Nanobody variants against a bacterial DUF2249 domain-containing protein

Target sequence: MQKELITVARATLDFYKYEEDGLTIYEYDATKCQPPEPMVNTMVGLSLLKSKNDRLVGIFFHEPFPLYDRIPLTISHEAKQLDSGDFRITFKLEE

Starting nanobody, numbered sequentially along the chain: QVQLQESGGGLVQAGGSLRLSCAASGRTFSIVRMGWYRQAPGKERELVATIYSSGRKRYADSVRGRFTIARDNAKNTVYLQMNSLNPEDTAVYYCNAIGADDDDVYGTPYWGQGTQVTVSS

In silico complex, binder last:
Amino acid sequence: MQKELITVARATLDFYKYEEDGLTIYEYDATKCQPPEPMVNTMVGLSLLKSKNDRLVGIFFHEPFPLYDRIPLTISHEAKQLDSGDFRITFKLEE
Amino acid sequence: QVQLQESGGGLVQAGGSLRLSCAASGRTFSIVRMGWYRQAPGKERELVATIYSSGRKRYADSVRGRFTIARDNAKNTVYLQMNSLNPEDTAVYYCNAIGADDDDVYGTPYWGQGTQVTVSS
Repeated sequence: MQKELITVARATLDFYKYEEDGLTIYEYDATKCQPPEPMVNTMVGLSLLKSKNDRLVGIFFHEPFPLYDRIPLTISHEAKQLDSGDFRITFKLEE
Repeated sequence: QVQLQESGGGLVQAGGSLRLSCAASGRTFSIVRMGWYRQAPGKERELVATIYSSGRKRYADSVRGRFTIARDNAKNTVYLQMNSLNPEDTAVYYCNAIGADDDDVYGTPYWGQGTQVTVSS
């Protein structure tokens, strides 16, 4: 799988784009950055979600419960714990 | 530091109702998530219900339609209305809160001491 580095306005972390199972995935890694970067990059990354086939994926050190309080209710999230102990959080448009 | 004060537990007959309350006090952190977990003897602790300051809610399947979670953001207080109780709801119920400043995506968890709910047949 080949991941493409893309430019995201106001992002401070690298974002990668790839295709998987008919979905367009935009991914960033927030495990090694400091506040406010995890919050800021999630919010700017949400702007990439244009269709029901788009996914924003962030990698976090712990499950980011406060983040879920800040995102729009039109965005749903799913968390999966990785073997590393980090969390892979997938955001998508509701409906 | 945040302290959680629980109340409302007790003994109730099957089919009855109880209302749990939990108030958070102390440090000026925003309490972004509050909720209830429970642990019955010999079982693992499980999520019962949770509510965010935004109003987003989640319920365990076993309590959906019978339990209602609500929150007063001004008082940092969460309530759990438990209706149609059955003996399988017997457990220690623990209040949980996540406090976070604006930039903190992880927050700090706080736990209450637990309150016993016993449902007799």

The structures and binding verdicts here all come from prediction, and none has been measured.

1. Q: Binder V32, in CDR1, rests against target P66 and D69. What does V32K do? A: The variant is less likely to bind, by the model, and the starting design remains the parent. No reliable pose emerges. Although lysine could pair with D69, it may be too long and polar for a spot beside proline.

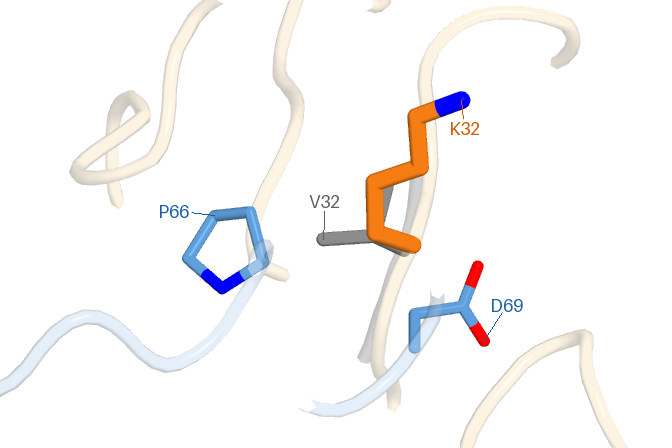
V32K near target P66 and D69, with the old side chain gray, the new one orange and target residues blue. Dashes in these pictures mark polar contacts in a single prediction; the discussion ignores those that don't recur across predictions.

2. Q: In CDR3, V105 nestles among target P38, M39, P64 and L67, while G107 grazes P66. How do V105F and G107V fare together? A: They are predicted to impair binding severely and are dropped. The model cannot place the binder with confidence. Both add bulk, so crowding is plausible at either site.

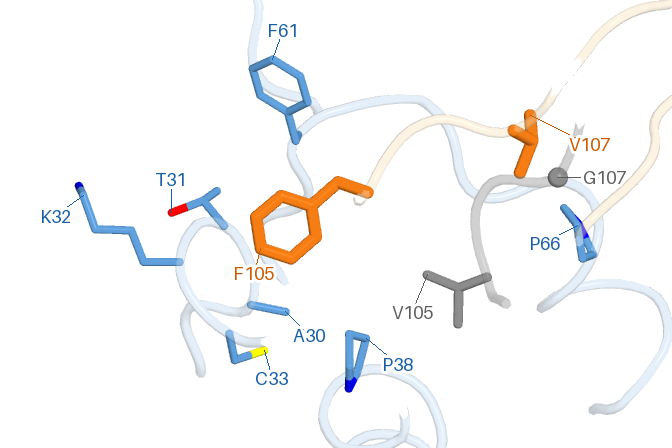
V105F and G107V overlaid on the parent's pose, near target P38, F61 and P66.

3. Q: D103, in CDR3, lies against target P36. What comes of D103Y? A: It performs about like the parent in silico and is not kept. Tyrosine retains P36 and reaches target M39. A ring seems suited to these nonpolar neighbors, but the added contact brings no clear gain.

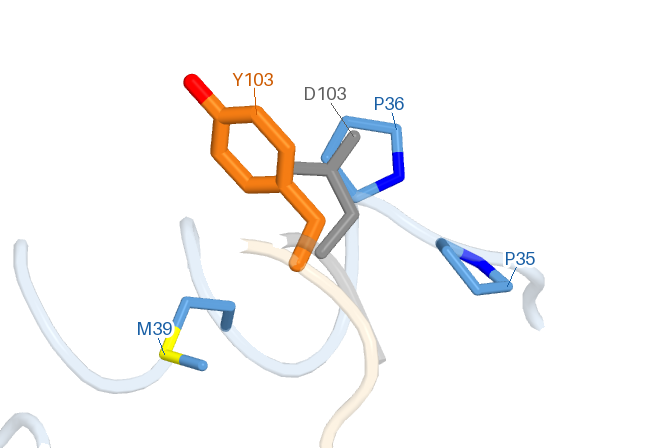
D103Y beside target P35, P36 and M39.

4. Q: R58, in CDR2, hydrogen-bonds to target H77, and D103 touches target P36. What if R58N accompanies D103Y? A: The pair is favored by the calculation and becomes the parent. Y103 again meets P36 and M39, N58 has no lasting contact, and binder D102 loses its backbone hydrogen bond to target R70. Since D103Y alone was neutral, R58N probably contributes, perhaps only in combination, though the contacts do not show how.

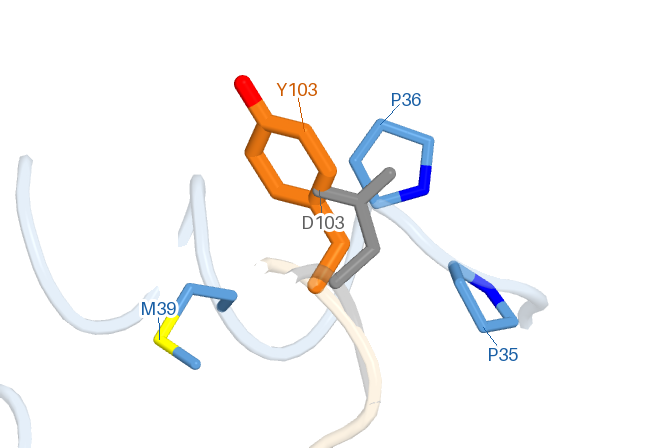
D103Y, made alongside R58N, with target P35, P36 and M39.

5. Q: Y52, in CDR2, leans on target Y68 and D69, and I98, in CDR3, on target F65 and P66. What follows from Y52N with I98M? A: The variant badly underperforms in silico and is discarded. Its pose is uncertain. Losing the aromatic ring or trading branched isoleucine for flexible methionine could each loosen the fit against this helix.

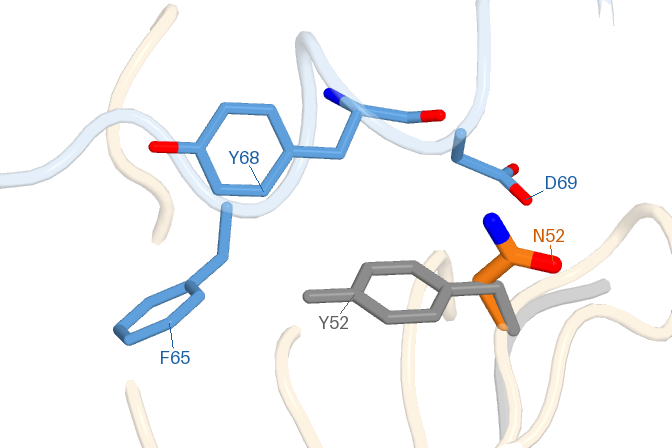
Y52N overlaid on the parent's pose, near target F65, Y68 and D69.

6. Q: S54, in CDR2, hydrogen-bonds to target D69 through both backbone and side chain. How does S54R compare? A: It is predicted to stabilize the complex and is carried forward. Arginine keeps the backbone bond and lies against D69 in place of the side-chain bond. Its length and positive charge may suit that acidic residue enough to offset the like charge of nearby target R70.

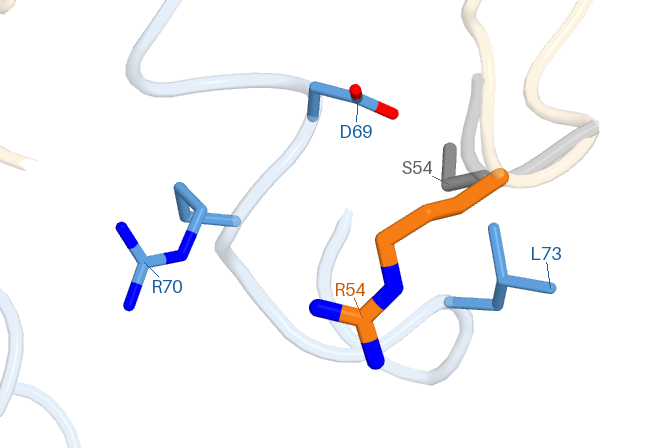
S54R with target D69, R70 and L73.

7. Q: Binder R33 touches target F65, and Y103 covers target P36 and M39. What is the effect of R33A plus Y103I? A: The calculation disfavors them, so the parent stands. A33 loses F65, I103 exchanges M39 for target P35, and binder R56 slips off target H77. Either shorter side chain could be responsible by covering less surface.

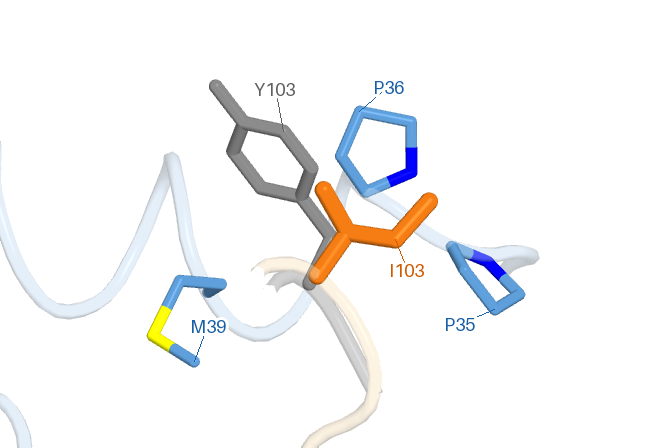
Y103I near target P35, P36 and M39.

8. Q: R56, in CDR2, hydrogen-bonds to the backbone of target Y68, P72 and I75 and rests on I71, L73 and H77. What happens with R56K? A: It is predicted to impair binding and is set aside. Lysine holds none of these contacts steadily, although binder R54 and D101 form new hydrogen bonds. Charge alone seems insufficient: arginine's broad guanidinium group can bridge several backbone carbonyls in a way that lysine's single amine likely cannot.

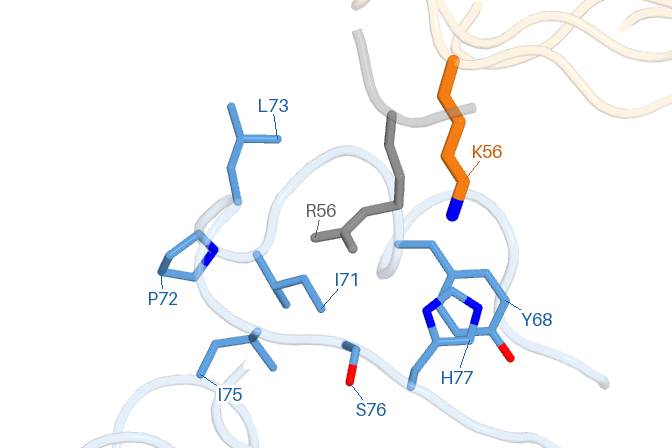
R56K among target Y68, I71, P72, L73, I75 and H77.

9. Q: Y103 contacts target P36 and M39, and G107 brushes target P66. Where do Y103I and G107R lead? A: By the model, this variant is far less likely to bind, and it is dropped. No dependable pose is found. Y103I was compatible with a pose in variant 7, so suspicion falls on G107R; the loop may need glycine's small size or flexibility.

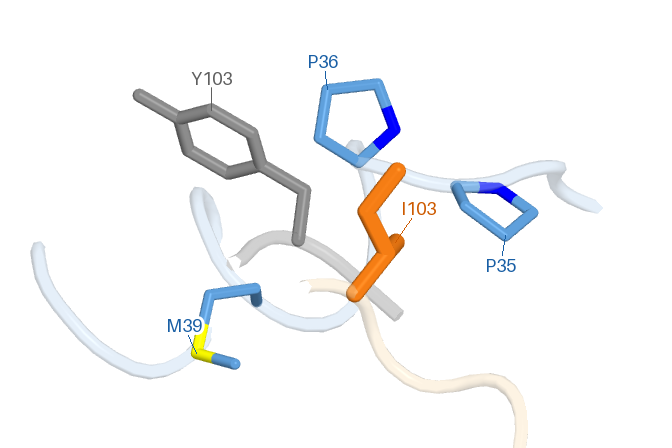
Y103I with target P35, P36 and M39.

10. Q: Y106, in CDR3, lies along target F60, F61, H62 and P64 and hydrogen-bonds to the F61 backbone, while Y103 meets P36 and M39. What about Y103I with Y106H? A: The pair underperforms in silico and is not retained. H106 keeps only H62, I103 touches P35 and P36, and binder I98 loses target P66. Histidine may be too small and polar to replace tyrosine, though Y103I could share the blame.

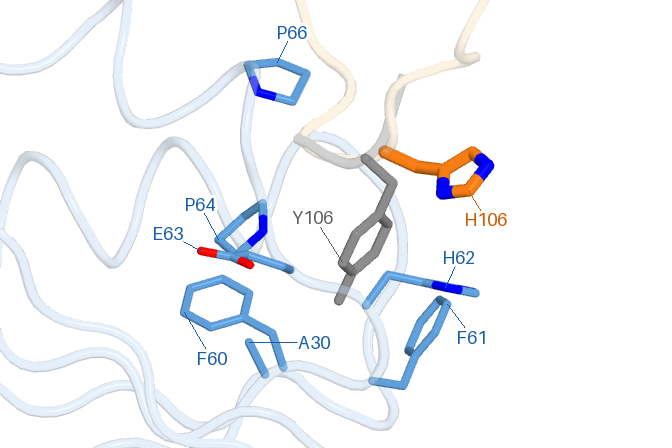
Y106H beside target F60, F61, H62 and P64.

11. Q: Y52 sits against target Y68 and D69, and V105 among target P38, M39, P64 and L67. How do Y52W and V105I fare? A: They are predicted to destabilize the complex greatly, and the parent is unchanged. The binder's placement becomes unreliable. Both enlarge interface side chains, and either might overfill its site.

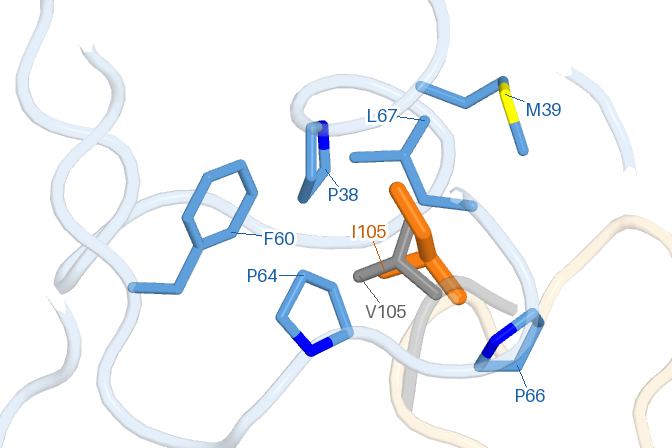
V105I among target P38, M39, F60, P64 and L67.

12. Q: Neither K57, in CDR2, nor P109, in CDR3, consistently touches the target. What do K57I and P109E do? A: Together they are predicted to improve binding, and both enter the parent. The new residues also stay clear of the target, so contacts offer no explanation. Altered loop shape or lower net charge might be involved.

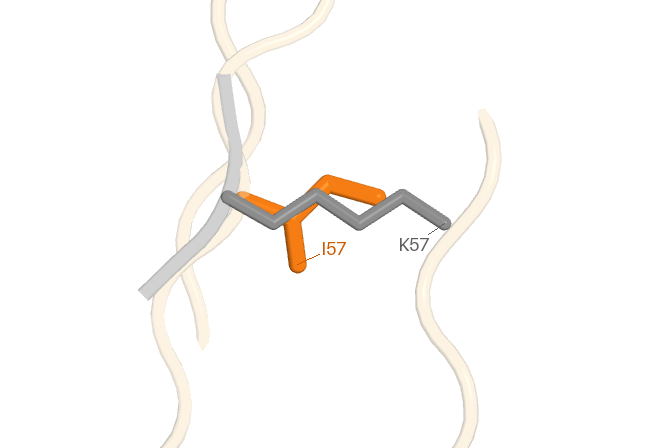
K57I, with no target residue close enough to draw.

13. Q: V105 now contacts target P38, M39, F60, P64 and L67. What does V105I do alone? A: The calculation finds little difference, so valine stays. Isoleucine keeps all but L67, and binder Y106 gains target E63. The pocket apparently accepts one extra carbon, which points to Y52W as the likelier problem in variant 11.

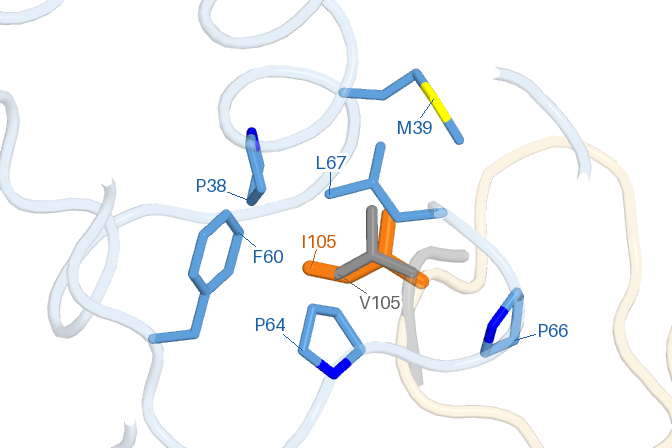
V105I with target P38, M39, F60, P64 and L67.

14. Q: F29, in CDR1, and G99, in CDR3, have no regular target contact. What results from F29S with G99T? A: The variant outperforms the parent in silico and replaces it. Neither new residue engages the target, leaving the gain unexplained by contacts. Threonine might stiffen CDR3, but the two effects cannot be separated.

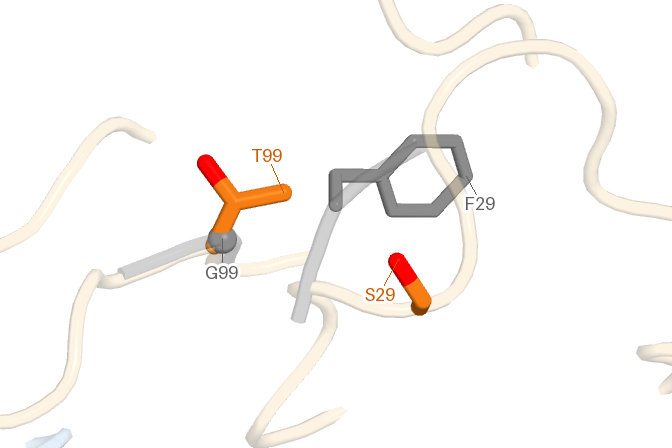
F29S and G99T, with no target residue near enough to draw.

15. Q: Y52 rests on target Y68 and D69, and the backbone of D102, in CDR3, again hydrogen-bonds to target R70. How does Y52N with D102T compare? A: It is strongly disfavored by the calculation and is left behind. T102 preserves the bond, but N52 only skims D69, and binder R56 loses its bond to Y68. The missing ring is the likelier cause, in line with variant 5, though removing a negative charge near R70 may also matter.

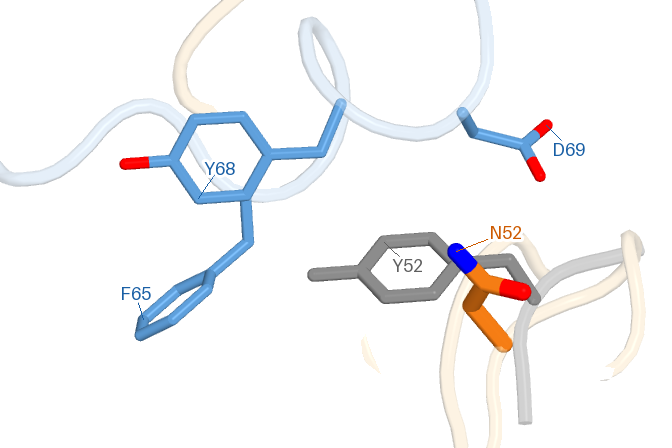
Y52N near target F65, Y68 and D69.

16. Q: V32 touches target P66 and D69, and R33 touches target F65. What comes of V32D and R33G? A: The pair is predicted to impair binding sharply and is discarded. No trustworthy pose results. Aspartate may be repelled by D69, while glycine leaves no side chain to cover F65.

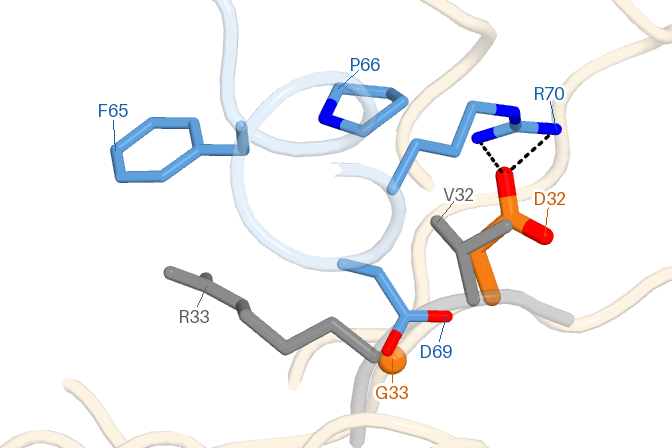
V32D and R33G with target F65, P66, D69 and R70.

17. Q: Binder I57 and E109 make no sustained target contact. What if I57K and E109P restore the original residues? A: The variant is less likely to bind, by the model, so I57 and E109 remain. The restored residues do not engage the target either. This agrees with variant 12 and suggests an indirect effect.

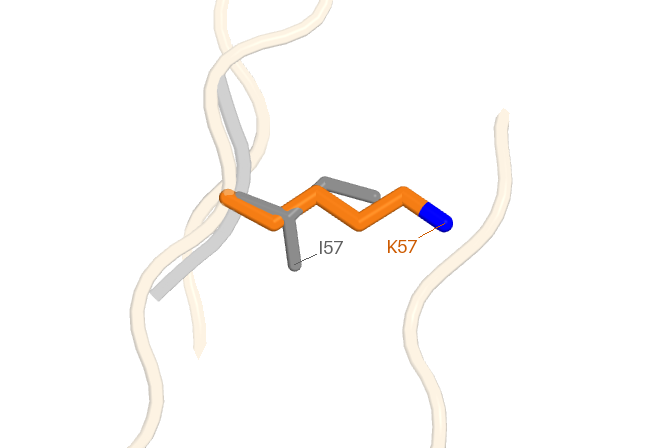
I57K, with no target residue within drawing distance.

The best design overall is variant 14, carrying F29S, S54R, K57I, R58N, G99T, D103Y and P109E. It far outperforms the starting nanobody in silico, with a moderately confident predicted interface.

Final sequence: QVQLQESGGGLVQAGGSLRLSCAASGRTSSIVRMGWYRQAPGKERELVATIYSRGRINYADSVRGRFTIARDNAKNTVYLQMNSLNPEDTAVYYCNAITADDYDVYGTEYWGQGTQVTVSS

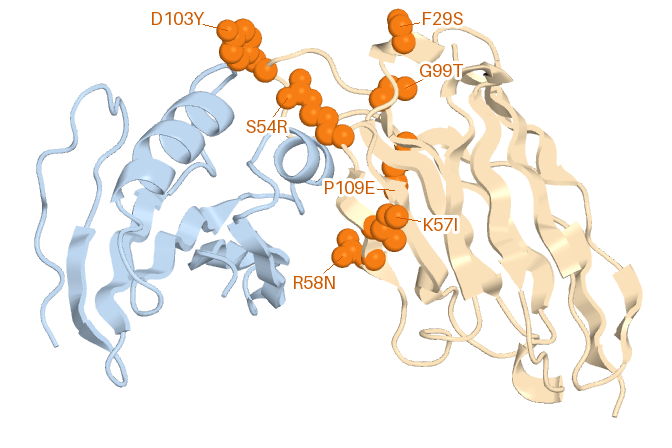
The final complex, with the target pale blue, the binder pale orange and side chains that differ from the start as orange spheres.

Against the target's F65–R70 helix, the predictions favor a compact nonpolar residue at binder position 32, tyrosine at 52, and hydrogen bonds from S53 and the R54 backbone to target D69. Binder R33, I98 and A100 cover target F65 and P66. Arginine is preferred to serine at 54, and to lysine at 56, where it ties into the target's backbone.

In CDR3, they favor valine or isoleucine at 105 for the pocket around target P38, M39, F60 and P64, tyrosine at 106 along target F60–P64, and glycine at 107. Tyrosine at 103 fits target P36 and M39 but brings no gain alone. Paired changes away from the contact surface also help in the calculation.

The model disfavors lysine at 32 or 56. With less certainty, because these were tried only in pairs, it also argues against aspartate at 32, shrinking R33 or Y106, replacing Y52, phenylalanine at 105 and any added bulk at 107.